The target is an HNH endonuclease from Streptomyces, or possibly one domain of it.

Target sequence: MARIRIWIDPFHADGTVCTHAIKPSGKPRDPKSGCTGRKNYQVMCSEHGKVGEPHGLRVLAEPAQSAHRDSHKAVPASNAA

Starting minibinder sequence: SEVEFEIYKLPGIAGLVEELRKYFTVRIFRRDDRYVIIITTKDGNKSAYRVPADKNAERKMRRFLRRVLDEAREAS

Predicted structure:
Amino acid sequence: MARIRIWIDPFHADGTVCTHAIKPSGKPRDPKSGCTGRKNYQVMCSEHGKVGEPHGLRVLAEPAQSAHRDSHKAVPASNAA
Amino acid sequence: SEVEFEIYKLPGIAGLVEELRKYFTVRIFRRDDRYVIIITTKDGNKSAYRVPADKNAERKMRRFLRRVLDEAREAS
């Protein structure tokens, strides 16, 4: 059974995924990292890719993450195994 | 069934909604056994936070609204 993963990726202004440690202000914790800060947050799904529109705040993407997770629970695919 | 927004008895929720409306459109509904908070950003995107309408609902809603407000203020 392939596991469904649903997460939130932060993106820099240039559209690349941010993997840097970030302060609450959105600025990088490590100034030597080259990080320009996080612009958007996008819900991701291992099955569906990008889900919905990006949001400027991580906390606003969290409800979309939960809603997408709930949409997978409506399908009892695990019972077929 | 859906029930339109009702101002909660606790000032903390109502006060948070008033502050959040400076940044977003905020609507709260009761749907059957759940509360739903819909936050619409200026670009039209919607976030819908759902919580079971049990004894913990008020605390969870307040926590979520506080987090949204804090992040909005940090980003502004």
């Amino acid at each position: 059974m392939a596991r469904i993963r649903i997460w939130i990726d932060p993106f820099h202004a240039d559209g690349t995924v941010c993997t840097h440690a970030i302060k609450p202000s959105g600025k990088p914790r490590d100034p030597k990292s080259g990080c320009t800060g996080r612009k958007n947050y996008q819900v991701m799904c291992s099955e569906h890719g990008k889900v919905g529109e990006p949001h400027g705040l991580r906390v606003l993407a969290e409800p979309a993450q939960s809603a997408h997770r709930d949409s997978h629970k409506a399908v009892p695919a695990s019972n077929a195994a | 069934s859906e029930v339109e927004f009702e101002i909660y008895k606790l000032p903390g929720i109502a006060g948070l909604v008033e502050e959040l409306r400076k940044y977003f459109t905020v609507r709260i509904f009761r749907r059957d056994d759940r509360y739903v908070i819909i936050i619409t950003t200026k670009d039209g995107n919607k976030s819908a936070y759902r919580v079971p309408a049990d004894k913990n609902a008020e605390r969870k809603m307040r926590r979520f609204l506080r987090r949204v407000l804090d992040e909005a203020r940090e980003a502004s």

All structures and outcomes here are computed, so every verdict reflects a prediction and not a measured affinity.

## Binder positions 24 and 47

What happens to the starting binder with aspartate in place of Phe24 and glutamate in place of Ser47?

The pair is predicted to weaken binding greatly. Phe24, in a loop, and Ser47, on strand 3, both lie against the target's Leu60, and Ser47 also hydrogen-bonds to its backbone. The variant cannot be placed reliably on the target. Negative charges probably suit this nonpolar spot poorly, though neither substitution can be blamed individually.

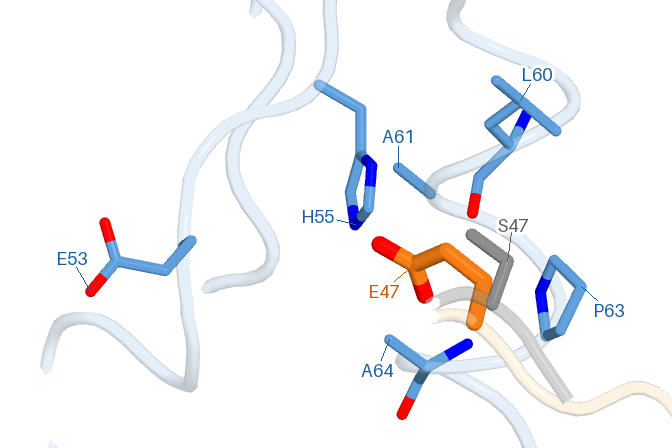
Glutamate (orange) in place of Ser47 (gray), overlaid on the earlier pose, with target residues in blue, including His55, Leu60 and Pro63. Throughout, dashed lines are the polar contacts of just the one model drawn; the text goes by what most predictions agree on, which may be fewer bonds.

## Binder position 68

How does isoleucine in place of Val68 fare?

It is predicted to be very harmful. Val68, on helix 2, nestles against the target's Val59 and Leu60, whereas the variant has no dependable docking position. Isoleucine is only one carbon larger, which suggests a tight fit here.

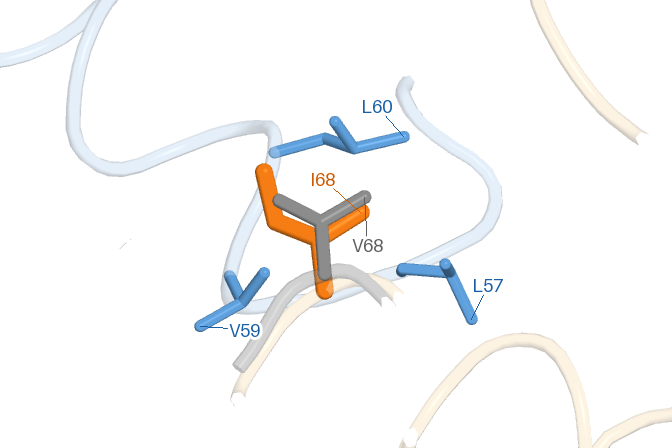
Isoleucine in place of Val68, with the target's Leu57, Val59 and Leu60.

## Binder positions 39 and 68

What follows from phenylalanine in place of Ile39 and tyrosine in place of Val68?

Binding is predicted to weaken sharply. Ile39, on strand 2, meets the target's Leu60, as does Val68. The variant's placement is uncertain, perhaps because the aromatic rings crowd that leucine.

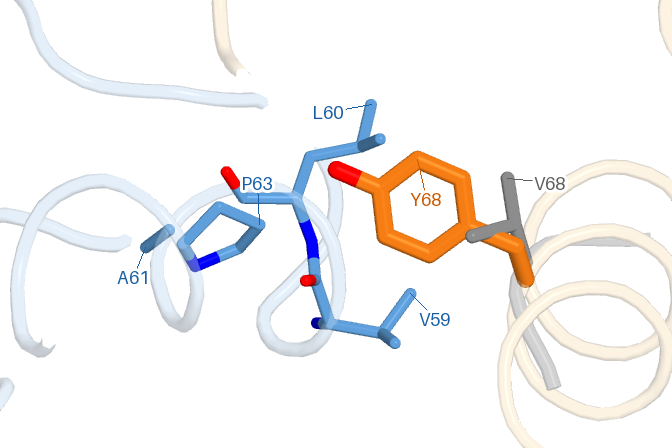
Tyrosine in place of Val68, overlaid on the earlier pose, with the target's Val59, Leu60, Ala61 and Pro63.

## Binder position 64

What is the effect of methionine in place of Phe64?

The substitution is predicted to be highly harmful. Phe64, on helix 2, covers the target's Val59 and Pro63, and no convincing complex emerges with methionine. A flexible chain, although hydrophobic, may be a poor stand-in for a broad, flat ring.

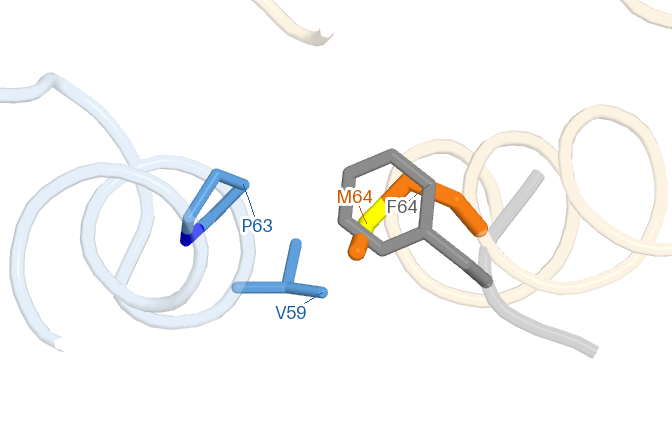
Methionine in place of Phe64, with the target's Val59 and Pro63.

## Binder positions 67 and 68

How does histidine in place of Arg67 combine with isoleucine in place of Val68?

Together they are predicted to weaken binding severely. Arg67, on helix 2, rests against the target's Val59 and forms a salt bridge with its Glu62; the variant's contacts cannot be established. Histidine is shorter and mostly uncharged, but Ile68 alone already causes a large setback, so histidine's share is unknown.

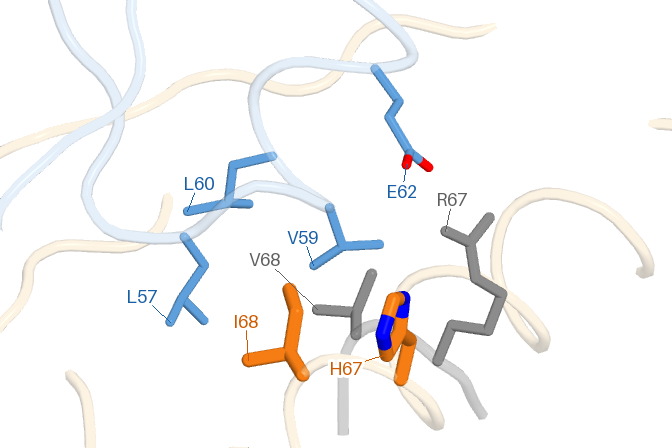
Histidine in place of Arg67 and isoleucine in place of Val68, with the target's Leu57, Val59, Leu60 and Glu62.

## Binder position 47

What does arginine in place of Ser47 do?

This is predicted to be very harmful, and the binding arrangement becomes unclear. Serine's small hydroxyl side chain can reach the backbone of the target's Leu60 at close quarters, where a long, charged one probably lacks room.

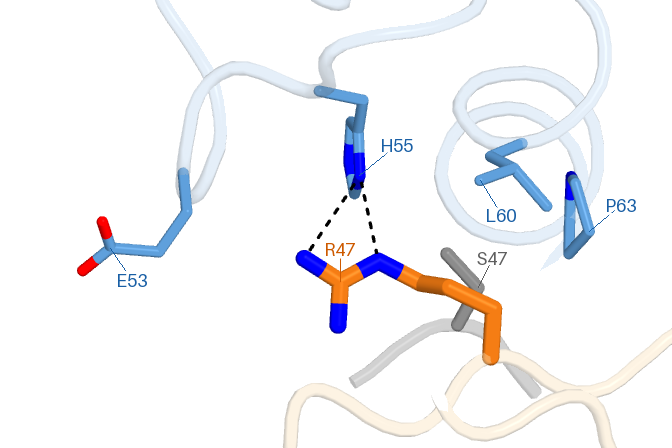
Arginine in place of Ser47, with the target's Glu53, His55, Leu60 and Pro63.

## Binder positions 50 and 75

What comes of lysine in place of Arg50 and proline in place of Ala75?

Predicted binding weakens greatly, and the variant has no trustworthy placement. Arg50, on strand 3, has no lasting target contact, and Ala75 only grazes the target's Leu57, so contacts explain little. Proline might disturb the end of helix 2, but its effect is not isolated.

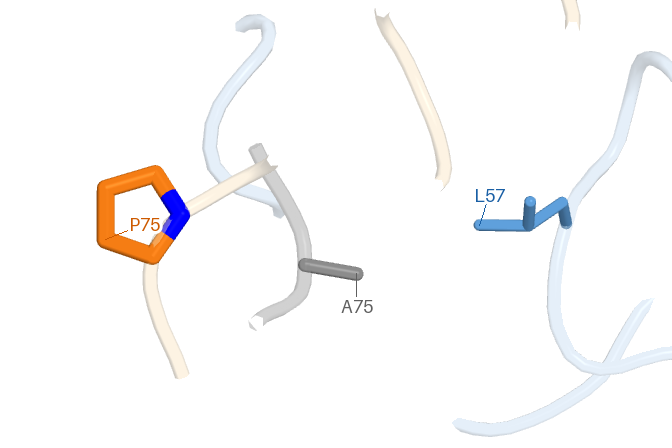
Proline in place of Ala75, overlaid on the earlier pose, with the target's Leu57.

## Binder position 46

How does the design respond to glutamine in place of Lys46?

The substitution is predicted to strengthen binding, and this variant becomes the running best. Both side chains, on strand 3, merely brush the target's His55. Elsewhere, the binder's Asn45 gains a hydrogen bond to His55, and its Glu74 settles against the target's Pro24. Any benefit of removing the positive charge therefore seems indirect.

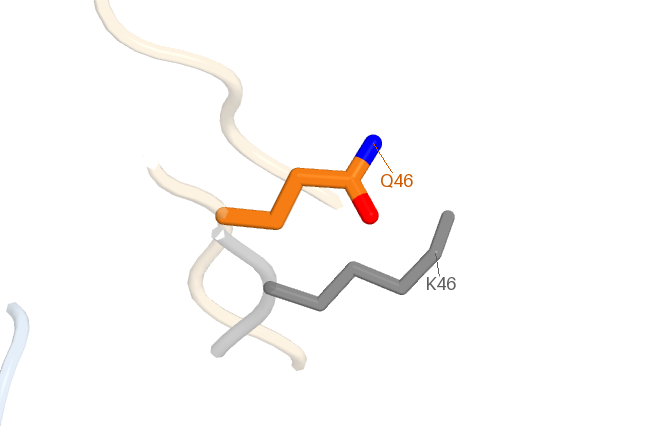
Glutamine in place of Lys46, with no target residue near enough to draw.

## Binder positions 24 and 67

With Gln46 carried forward, what about isoleucine in place of Phe24 and glutamine in place of Arg67?

The combination is predicted to be very harmful. Ile24 loses phenylalanine's contact with the target's Leu60. Gln67 gives up the salt bridge to the target's Glu62 and scarcely reaches Val59, which the binder's Phe64 also leaves. New contacts with the target's Pro54, His55 and Gly56 apparently fail to compensate.

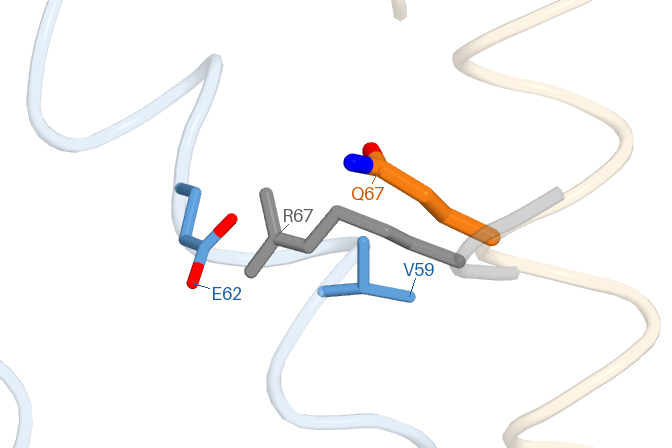
Glutamine in place of Arg67, with the target's Val59 and Glu62.

## Binder positions 64 and 68

What results from tyrosine in place of Phe64 and phenylalanine in place of Val68?

They are predicted to weaken binding greatly. The original residues share the target's Val59, while the variant cannot be docked with any certainty. Crowding at position 68 would fit the earlier variants there, although tyrosine's hydroxyl could also contribute.

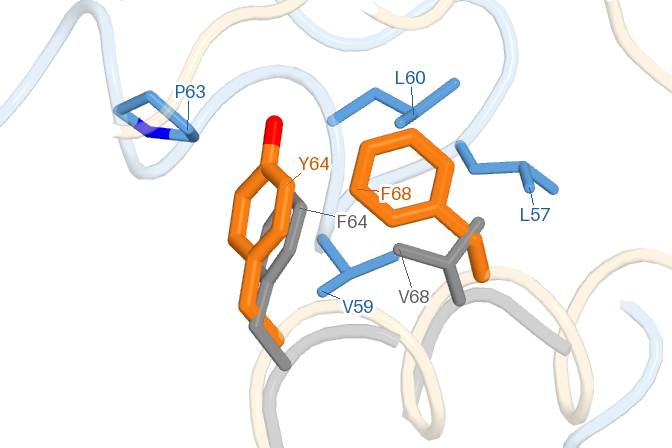
Tyrosine in place of Phe64 and phenylalanine in place of Val68, overlaid on the earlier pose, with the target's Leu57, Val59, Leu60 and Pro63.

## Binder position 74

What is the outcome with lysine in place of Glu74?

The charge reversal is predicted to be harmless but brings no gain, so it is not kept. Glu74, on helix 2, touches the target's Pro24, while lysine finds no consistent partner. That contact appears dispensable.

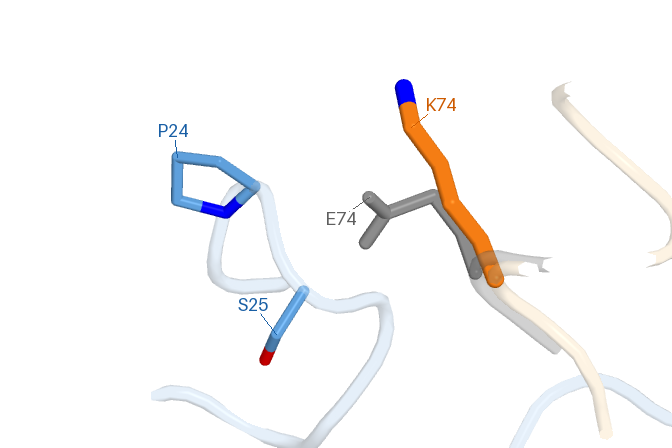
Lysine in place of Glu74, with the target's Pro24 and Ser25.

## Binder positions 64 and 74

How do tryptophan in place of Phe64 and alanine in place of Glu74 perform?

The pair is predicted to be helpful, and both join Gln46 in the running best. Trp64 retains the target's Val59 and Pro63 and also reaches Leu60, while Ala74 still touches the target's Pro24. Wider aromatic coverage of the nonpolar patch is a plausible reason, though neither substitution is tested alone.

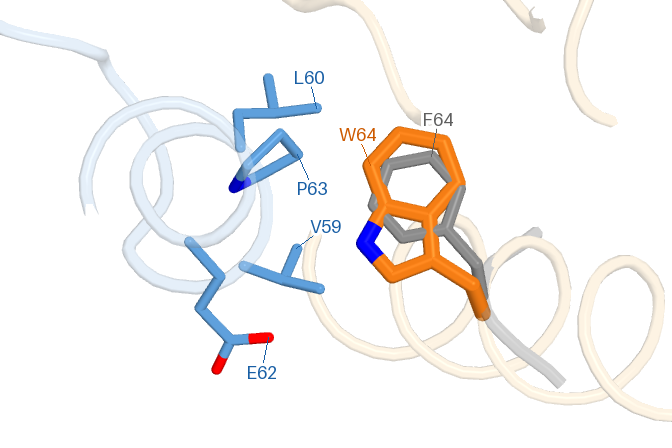
Tryptophan in place of Phe64, with the target's Val59, Leu60, Glu62 and Pro63.

## Binder positions 48 and 71

What happens with valine in place of Ala48 and tryptophan in place of Glu71?

Binding is predicted to weaken drastically, with no reliable complex. Ala48, on strand 3, only skims the target's Pro63. Glu71, on helix 2, lies against the target's Leu57 and Val59 and hydrogen-bonds to the backbone of Arg58 and Val59. Tryptophan cannot accept those bonds, making it the likelier cause.

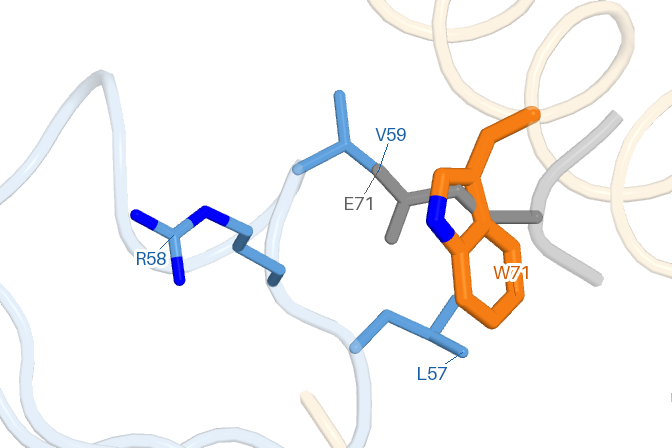
Tryptophan in place of Glu71, with the target's Leu57, Arg58 and Val59.

## Binder positions 2 and 71

What about methionine in place of Glu2 and glutamine in place of Glu71?

These are predicted to strengthen binding, and both enter the running best. Position 2, in a loop, makes no sustained target contact either way. Gln71 stays against the target's Leu57 and Val59, keeping the backbone hydrogen bond to Val59 but losing that to Arg58. Both substitutions remove negative charge, but the contacts do not explain the gain.

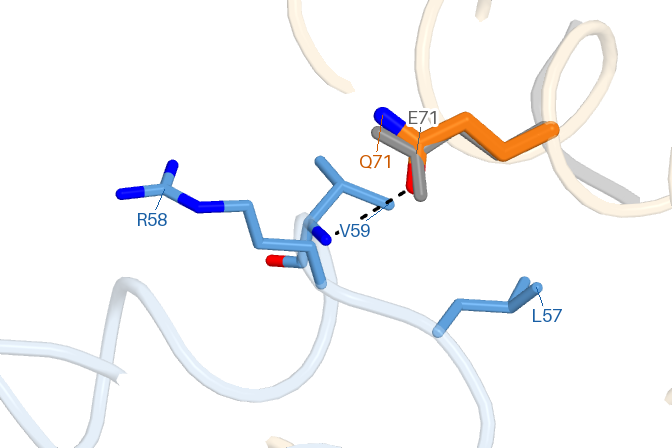
Glutamine in place of Glu71, with the target's Leu57, Arg58 and Val59.

## Binder positions 48 and 49

How does valine in place of Ala48 fare alongside leucine in place of Tyr49?

Predicted binding is essentially unchanged, and neither is kept. Val48 skims the target's Pro63 as alanine does, and Leu49 takes over tyrosine's contact with that proline, so a ring seems unnecessary here. Tolerance of Val48 also points to Trp71 as the cause of the earlier setback.

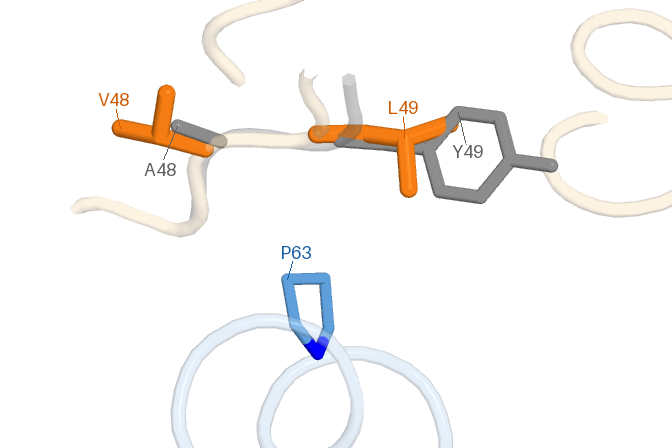
Valine in place of Ala48 and leucine in place of Tyr49, with the target's Pro63.

## Binder position 41

What does serine in place of Thr41 do?

It is predicted to be harmless, and the running best stands. Either residue, on strand 2, makes only glancing contact with the target's Leu60. The binder's Phe24 gains contact with the target's Leu57, and its Gln46 forms a backbone hydrogen bond with the target's Glu53, without evident benefit.

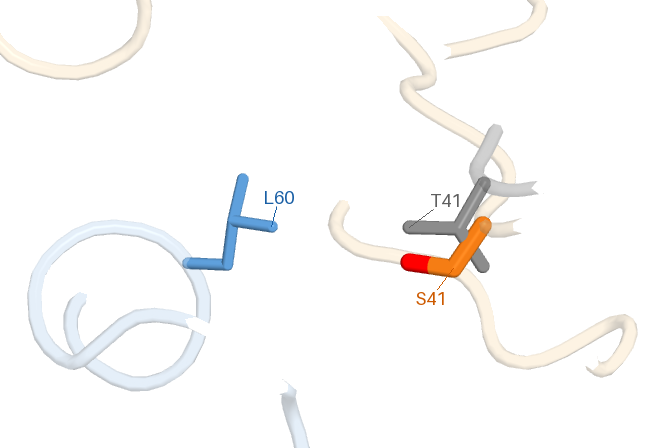
Serine in place of Thr41, with the target's Leu60.

## Binder positions 9 and 43

What follows from alanine in place of Lys9 and lysine in place of Asp43?

The pair is predicted to be harmless and is not carried forward. Both positions sit in loops and lack persistent target contacts before and after, which probably explains the indifference.

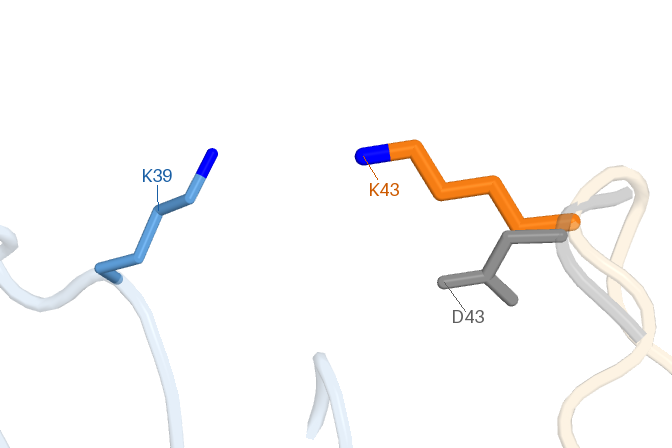
Lysine in place of Asp43, with the target's Lys39.

## What the predictions favor

The overall best design carries Met2, Gln46, Trp64, Gln71 and Ala74. Its interface is modelled with confidence, and it is predicted to bind far better than the start.

Final sequence: SMVEFEIYKLPGIAGLVEELRKYFTVRIFRRDDRYVIIITTKDGNQSAYRVPADKNAERKMRRWLRRVLDQARAAS

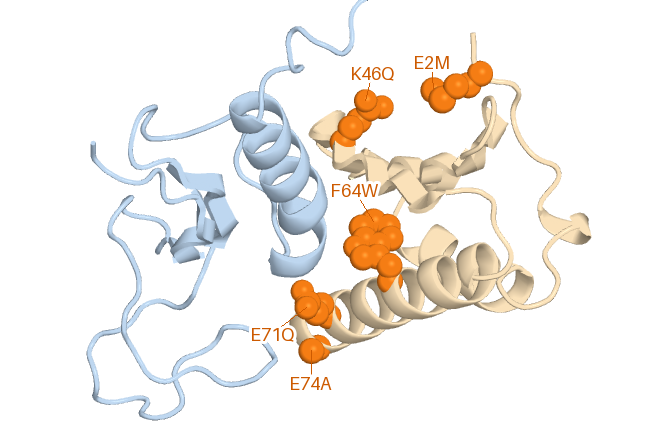
The final complex, with the target pale blue, the binder pale orange and side chains that differ from the start as orange spheres.

The predictions favor a close nonpolar fit around the target's Val59, Leu60 and Pro63. On the binder, that means a large aromatic at position 64, valine at 68, isoleucine at 39, and tyrosine or leucine at 49.

Polar side chains border this patch. The binder's small Ser47 and its Gln71 hydrogen-bond to the target backbone at Leu60 and Val59, respectively. Arg67 pairs with the target's Glu62, and Asn45 bonds to the target's Glu53, Pro54 and His55. At binder position 46, glutamine is preferred to lysine.

The clearest things to avoid are enlarging the binder's Val68, methionine at 64 and a long, charged side chain at 47. Tryptophan at 71, proline at 75 and replacements for Phe24, Ile39 or Arg67 are also suspect, though each appears only alongside another substitution.